# Shaping a nanobody against a PTS sugar transporter IIB subunit

The target is subunit IIB of a PTS sugar transporter from Bacillota, part of the bacterial system that phosphorylates sugars as it imports them.

Target sequence: MKRITLMCAGGMSSSLLETKVRAAIEKMGVECTVKAVGYSVMDRYFDKTDVFLLAPQVRYQLKRLEEVCNEKGIPIAAMNPIDYGRMNGEAILKQALSILNINENII

Starting nanobody: QVQLVESGGGLVQPGGRLRLSCAASGFTSPISLRQWYRQSPGTERELVAAIDLKKNDADYGDSVKGRFTISRDNAKTTVYLEMNSLKPEDTATYYCSALVDYDFYWGRGTQVTVSS

Here is the predicted structure of the unmutated complex.
Amino acid sequence: MKRITLMCAGGMSSSLLETKVRAAIEKMGVECTVKAVGYSVMDRYFDKTDVFLLAPQVRYQLKRLEEVCNEKGIPIAAMNPIDYGRMNGEAILKQALSILNINENII
Amino acid sequence: QVQLVESGGGLVQPGGRLRLSCAASGFTSPISLRQWYRQSPGTERELVAAIDLKKNDADYGDSVKGRFTISRDNAKTTVYLEMNSLKPEDTATYYCSALVDYDFYWGRGTQVTVSS
């Protein structure tokens, strides 16, 4: 069971995005969970996350967060902005699965 | 300088219809998405509709699917939101937005109030 954490900007449609990704998880039958959280509480999720995806609005933090996540062995990337803007849960899920498969198959 | 300006908001009775417009100006890079969001006090901004300008297809929030339609004019600088079968729950400030590269640009919003 892999845990996907979506980091969203405060006050934005985080619950809709989470719902769309969860629906895609169920449709594709993959053993994953998803949670959308605000960037400000990210520290609480390092031990609860197998992959982080950042919303485009917080992508400026990616370089700094990569350093922290690399130390902890947690992959992190920015979401495709078109997929985010369309709330395309399936595309966002596929991005997370691609990252997880690469990390699981590469030592 | 980039600018998005919403218009067409107002007071309407339940079951009524309204058309919002959003004019874009000052963009020097291609816009990939045009969107409508809405927000009621104390809630998150919620995606209402999005149109992909290259593919010319649209997505809708679950609560408005079948009642609202996003479209664009022939000049392709203005997008519209046709709102039908309006409900009190549709009362909100409606914002248009545009995606350029990784950045979302926002208008200042137009108020829609649905009440008897």

The site on the target combines helical residues (Leu16, Thr19, Lys20, Pro81, Ile82, Tyr84, Gly85 and Arg86) with loop residues (Gly11, Met12, Ser13, Pro56, Gln57 and Met87). The nanobody meets it with framework residues and with its variable loops, CDR1, CDR2 and CDR3. Numbering runs sequentially along each chain and follows no antibody scheme.

All structures and changes in binding described here are computational predictions, not experimental observations. Each round applies its edits to the best design so far, called the template, and is judged against it.

## CDR3 beside target Arg59

Round 1 makes the edits Arg34Met in CDR1 and Tyr102Asp in CDR3. Binder Arg34 has no lasting contact with the target, while Tyr102 rests against target Arg59 and Pro81 and hydrogen-bonds to Arg59 through its backbone.

The pair is predicted to improve binding, and both edits enter the template. Met34 makes no steady contact either. Asp102 keeps the backbone bond and the contact with Pro81 but stops packing against Arg59. Elsewhere, binder Phe104 gains contact with Pro81, while binder Glu44 loses its hydrogen bonding to target Ser14 and Arg45 loses a bond to target Ser13. An acidic residue may suit the neighborhood of Arg59, and both edits lower the binder's net charge, but neither can be credited alone.

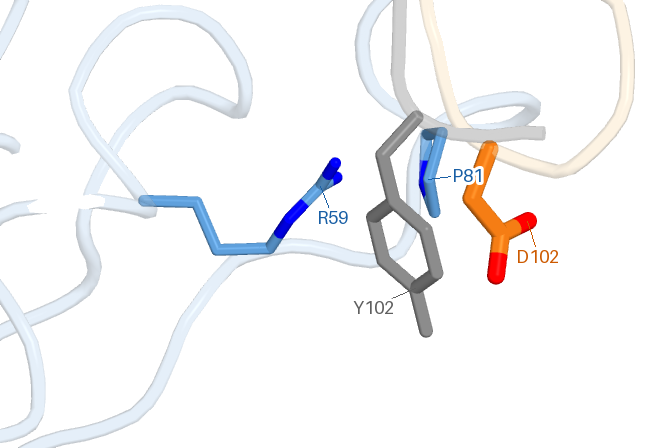
Tyr102Asp beside target Arg59 and Pro81, with the old side chain in gray, the new one in orange and target residues in blue. Dashes in these pictures mark polar contacts in a single prediction; some don't hold up in repeat predictions, and the text doesn't count them.

Round 2 combines Leu53Ile in CDR2 with Asp103Glu in CDR3. Leu53 does not steadily touch the target, whereas Asp103 forms a salt bridge with target Arg59. Predicted binding is essentially unchanged, so the template stays. Neither new residue holds a contact, which suggests that this salt bridge contributes little, although the edit at position 53 could mask its loss.

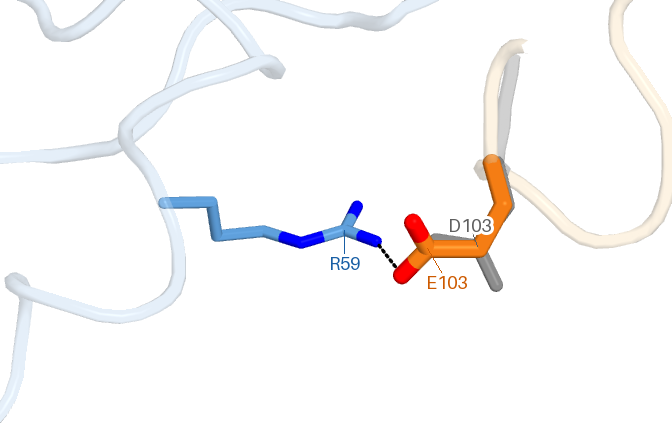
Asp103Glu shown with target Arg59.

## CDR1 and CDR2 around target Gly85 and Arg86

Round 3 introduces Leu33Val in CDR1 and Asp57Lys in CDR2. Leu33 lies against target Gly85 and Arg86, and Asp57 forms a salt bridge with that same arginine. By the model, the variant is far less likely to bind, and it has no reliable placement on the target. Lysine would turn an attraction to Arg86 into repulsion, and valine has less reach than leucine. Either could be responsible.

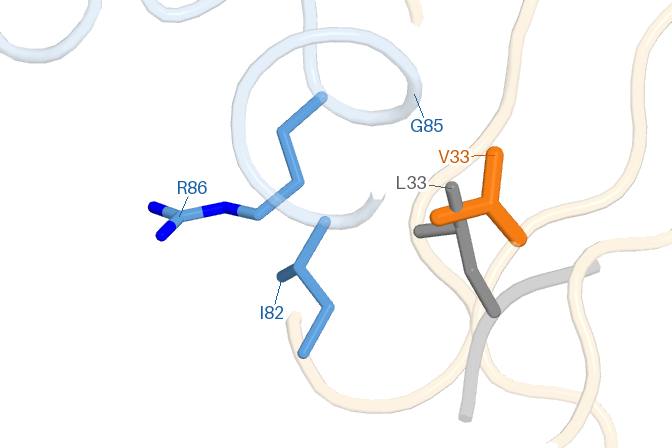
Leu33Val near target Ile82, Gly85 and Arg86.

Round 4 makes the single edit Lys55Ser in CDR2, where the lysine holds a positive charge close to target Arg86. The result is superior by the score and becomes the template, now carrying Met34, Ser55 and Asp102. Serine only grazes Arg86, and framework Leu47 gains a contact with target Leu16. The likely benefit is relief of repulsion, which would leave the arginine in a more negative environment among binder Asp52, Asp57 and Asp59.

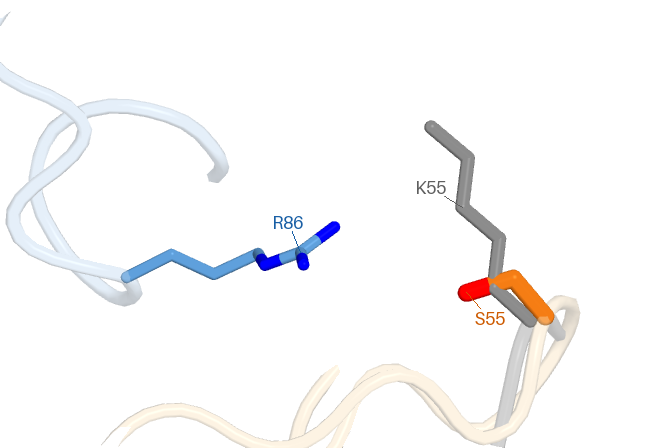
Lys55Ser next to target Arg86.

Round 5 tries Gln35Asn in CDR1, at a residue that hydrogen-bonds to the backbone of target Gly85. The edit is predicted to impair binding and is not kept. Asn35 makes only glancing contact with Gly85, without the bond. Asparagine offers the same amide on a chain one methylene shorter, so the difficulty is probably reach.

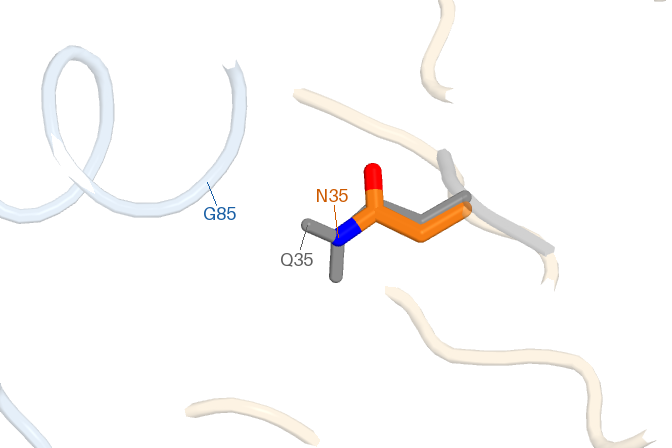
Gln35Asn beside target Gly85.

## Along the target helix from Pro81 to Arg86

Round 6 brings Leu99Arg to CDR3, where leucine sits against target Pro81 and Ile82. The variant is far inferior by the score, and the model cannot place it with confidence. Those target side chains are nonpolar and would probably offer a charged group nothing in return for the water it must shed.

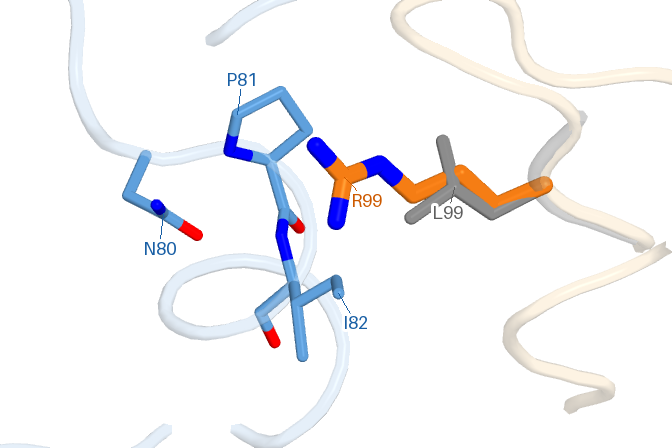
Leu99Arg, overlaid on the template's pose, with target Asn80, Pro81 and Ile82.

In round 7 the edit is Asp59Trp in CDR2. The aspartate both packs against target Arg86 and forms a salt bridge with it. A large loss of binding is predicted, with no dependable bound arrangement. Tryptophan can stack on arginine in other settings, but here the lost charge, the added bulk or both appear to outweigh that possibility.

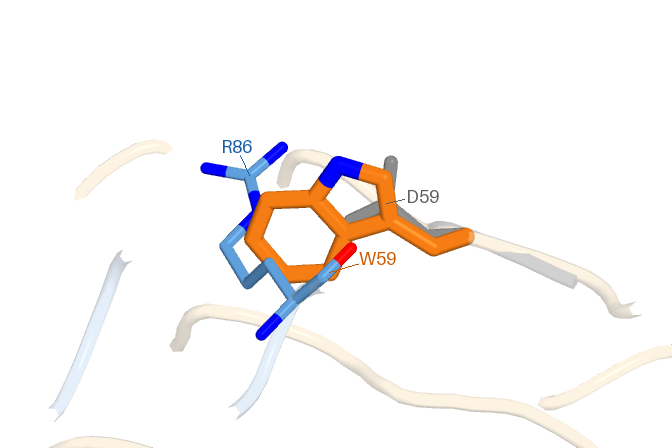
Asp59Trp, overlaid on the template's pose, with target Arg86.

Round 8 pairs Leu33Asn with Ser55Leu. Leu33 covers target Gly85 and Arg86, while Ser55 just brushes Arg86. The model finds this design much less likely to bind and leaves its position uncertain. A polar amide may be a poor substitute for leucine's nonpolar packing, or the larger residue at 55 may crowd the arginine. The round does not separate these effects.

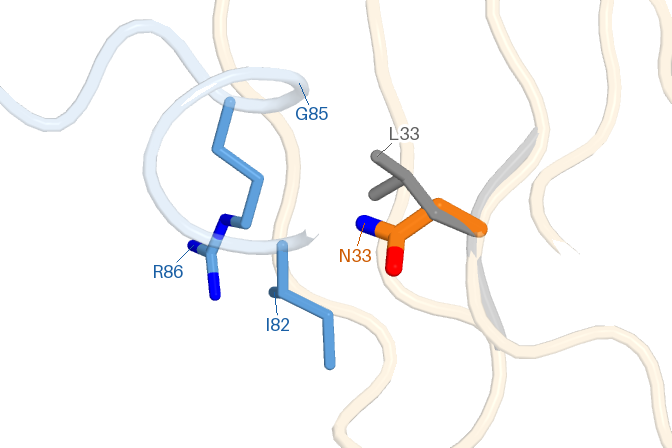
Leu33Asn, overlaid on the template's pose, with target Ile82, Gly85 and Arg86.

Round 9 applies Phe104Trp in CDR3, where the phenyl ring nestles among target Pro56, Pro81, Tyr84 and Gly85. The edit is predicted to impair binding severely, and no trustworthy contacts emerge. Aromatic character alone seems insufficient, perhaps because the larger indole does not fit the same space.

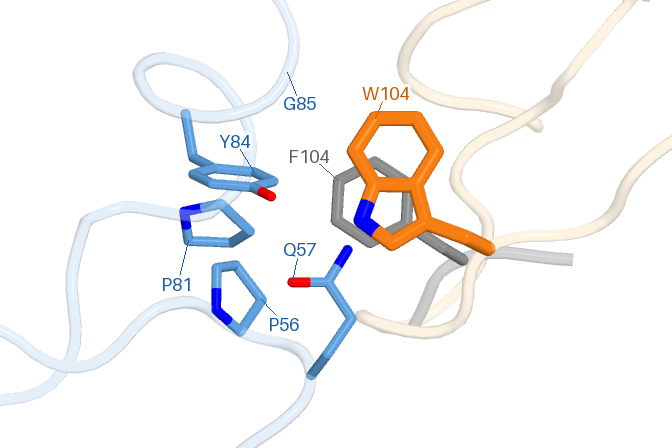
Phe104Trp among target Pro56, Gln57, Pro81, Tyr84 and Gly85.

Round 10 joins Ser55Tyr, at the fringe of target Arg86, with Phe104Leu, which replaces the ring lying against target Pro56, Pro81, Tyr84 and Gly85. By the score the pair is greatly inferior, and its docking is unresolved. Leucine remains nonpolar but lacks a broad, flat face, which may matter here. The bulky tyrosine at 55 could also contribute.

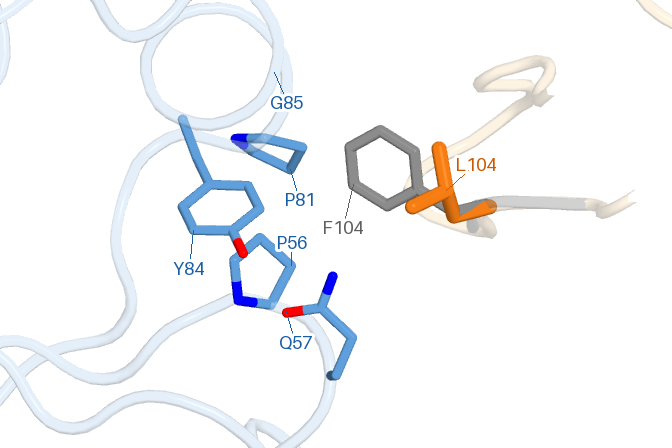
Phe104Leu, overlaid on the template's pose, with target Pro56, Pro81, Tyr84 and Gly85.

Round 11 makes Ser32Met in CDR1, where serine lightly touches target Ile82. Binding becomes far less likely by the model, which settles on no clear complex. Although methionine is chemically compatible with isoleucine, there may be too little room for a long side chain. A light contact need not mean that there is a cavity to fill.

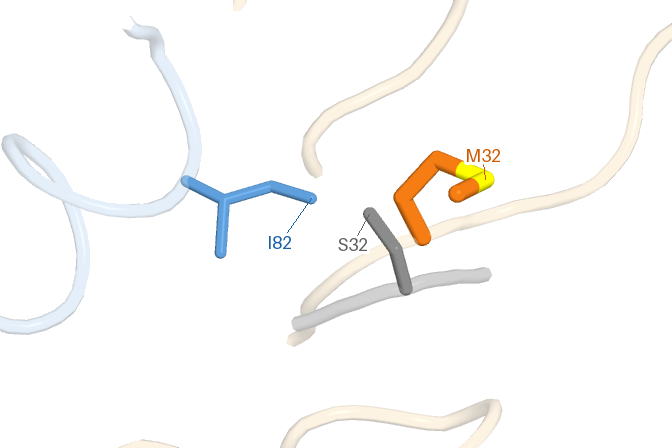
Ser32Met beside target Ile82.

Round 12 combines Ser55Arg with Leu99Pro. The serine skims target Arg86, and the leucine contacts target Pro81 and Ile82. Together the edits are predicted to impair binding greatly, leaving no credible pose. Arginine restores the positive charge removed in round 4, while proline shortens the side chain and constrains the backbone at the base of CDR3. Both are plausible causes.

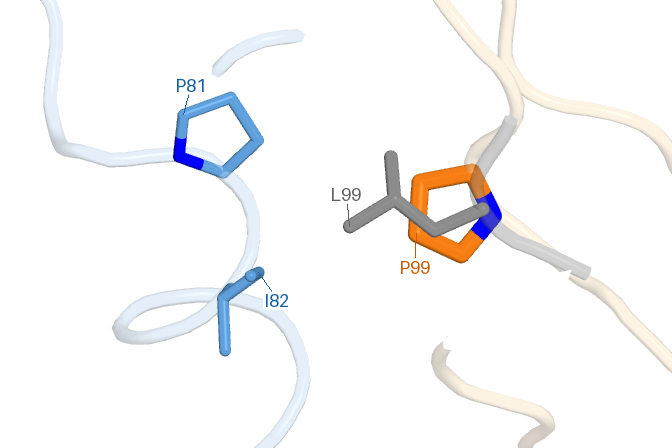
Leu99Pro, overlaid on the template's pose, with target Pro81 and Ile82.

## The target arginines and the Pro56 patch

Round 13 introduces Asp57Glu and Asp102Tyr, the latter restoring the starting residue. In the template, Asp57 pairs with target Arg86 and Asp102 leans on target Pro81.

The variant is far inferior by the score. Yet Glu57 keeps the salt bridge, and Tyr102 touches Pro81 while making a backbone hydrogen bond to target Arg59. Binder Leu47 loses its contact with target Leu16, but the contacts hardly explain so large a drop. A preference for aspartate at 102 would agree with round 1, although neither round isolates that position.

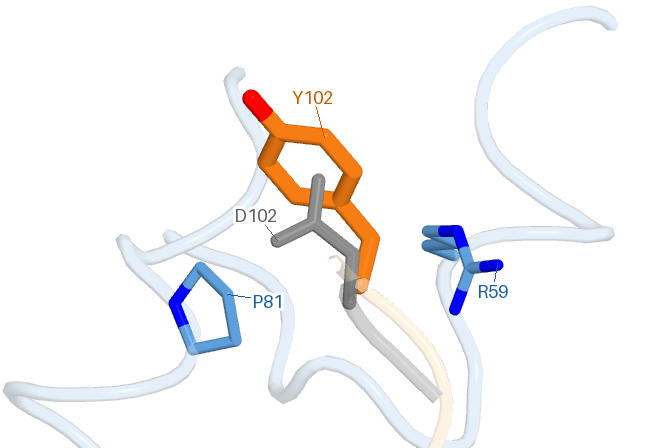
Asp102Tyr near target Arg59 and Pro81.

Round 14, still working from the round 4 template, tries Phe104Ile at the patch formed by target Pro56, Pro81, Tyr84 and Gly85. By the model, this nanobody is much less likely to bind, and its orientation is undetermined. Together with the tryptophan result, this suggests that the patch selects for phenylalanine's size and shape as well as its hydrophobicity.

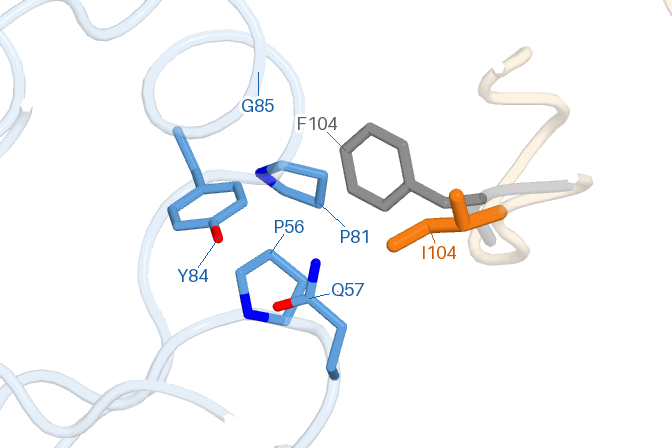
Phe104Ile, overlaid on the template's pose, with target Pro56, Pro81, Tyr84 and Gly85.

## The CDR1 periphery and the loops facing the helix

Round 15 makes Ser29Phe, at a CDR1 position with no persistent target contact. The edit is predicted to impair binding sharply, and the variant cannot be positioned reliably. Direct contacts offer no explanation, though a large nonpolar ring might alter the shape of the loop.

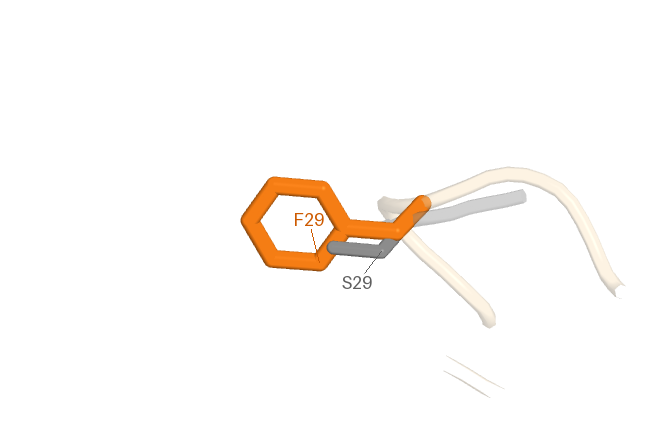
Ser29Phe, overlaid on the template's pose, with no target residue near enough to draw.

Round 16 couples Asp59Met with Phe104Ser. Asp59 forms a salt bridge with target Arg86, and Phe104 meets target Pro56, Pro81, Tyr84 and Gly85. The design proves far inferior by the score, with no convincing bound structure. Methionine cannot supply the charge, and serine cannot cover the surface that the ring did, so each edit probably removes something useful, in unknown proportions.

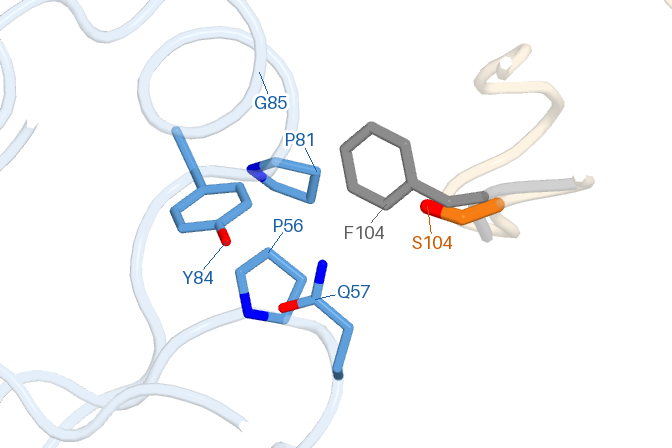
Phe104Ser, overlaid on the template's pose, with target Pro56, Pro81, Tyr84 and Gly85.

Round 17 applies Leu99Met to the residue resting on target Pro81 and Ile82. The model rates binding as far less likely and gives no firm geometry. Because methionine is also nonpolar, the charge introduced in round 6 cannot be the whole story at this position. Leucine's compact, branched shape probably matters too.

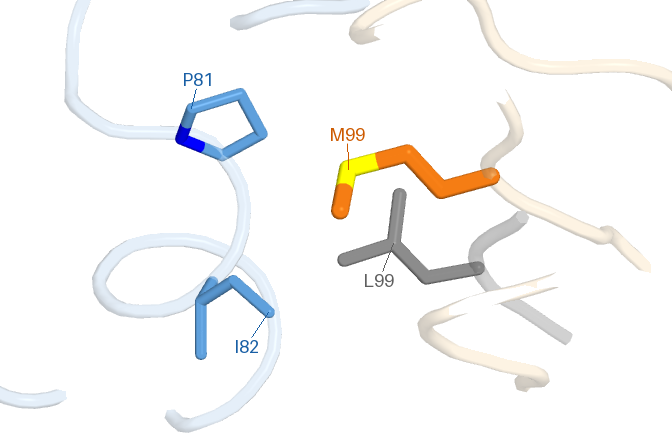
Leu99Met beside target Pro81 and Ile82.

In round 18 the edit is Asp52Leu in CDR2, where aspartate lies against target Arg86 and pairs with its charge. Binding is predicted to be heavily impaired, and the new contacts cannot be read with confidence. Leucine branches much as aspartate does but has no carboxylate, which points to the lost salt bridge as a likely cause.

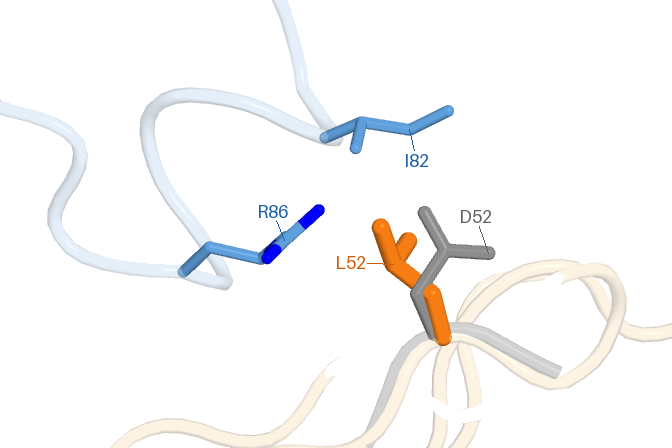
Asp52Leu, overlaid on the template's pose, with target Ile82 and Arg86.

Round 19 combines Leu33Ile with Ser55Ala. Leu33 presses against target Gly85 and Arg86, and Ser55 scarcely reaches Arg86. This pair is greatly inferior by the score and yields no well-defined complex. Isoleucine, like valine in round 3, branches next to the backbone and may not reproduce leucine's fit. Every edit at position 33 comes with a partner, however, so that reading is tentative.

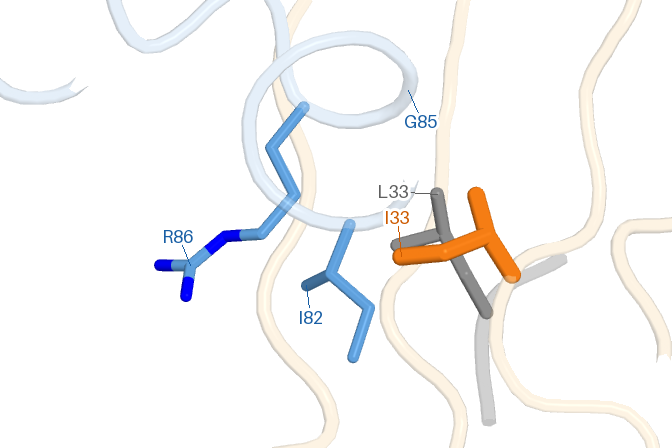
Leu33Ile near target Ile82, Gly85 and Arg86.

## The interface as a whole

The best design is the template established in round 4, carrying Arg34Met, Lys55Ser and Tyr102Asp. It is superior to the starting nanobody by the score, and its interface is predicted with moderate confidence.

Final sequence: QVQLVESGGGLVQPGGRLRLSCAASGFTSPISLMQWYRQSPGTERELVAAIDLKSNDADYGDSVKGRFTISRDNAKTTVYLEMNSLKPEDTATYYCSALVDDDFYWGRGTQVTVSS

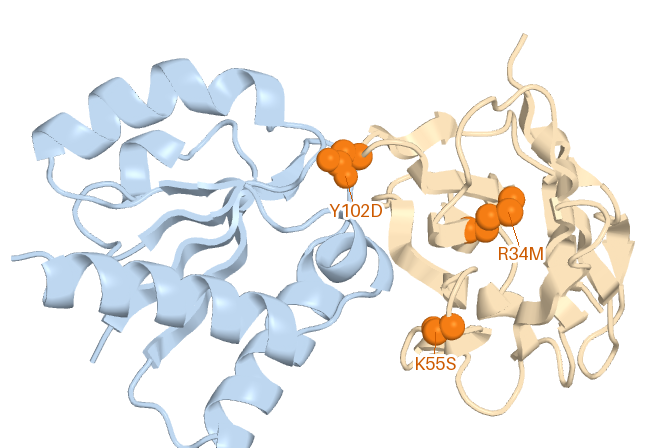
The whole final complex, with the target in pale blue, the binder in pale orange and side chains that differ from the start as orange spheres.

The predictions favor an acidic CDR2 around target Arg86, with aspartates at binder positions 52, 57 and 59 and a small, neutral serine in place of lysine at 55. In CDR3 they favor leucine at 99 against target Pro81 and Ile82, and phenylalanine at 104 against target Pro56, Pro81, Tyr84 and Gly85. In CDR1 they favor glutamine at 35, long enough to reach the backbone of target Gly85. Support for binder Leu33, Met34, Asp57 and Asp102 comes only from paired edits.

The framework completes the modelled interface, although no round tests it. Binder Tyr37, Glu44, Arg45 and Trp106 gather around target Met12, and Arg45 makes backbone hydrogen bonds to target Gly11 and Ser13. Binder Leu47 meets target Leu16 and Met87, while Asp62 pairs with target Lys20, which also has the like-charged binder Lys65 nearby.

The predictions argue against placing positive charge or removing acidic groups near target Arg86, against bulky residues at binder positions 29 and 32, and against treating nonpolar side chains as interchangeable at 99 and 104. What they favor is complementary charge around the arginine and closely matched shape on the nonpolar surface beside it.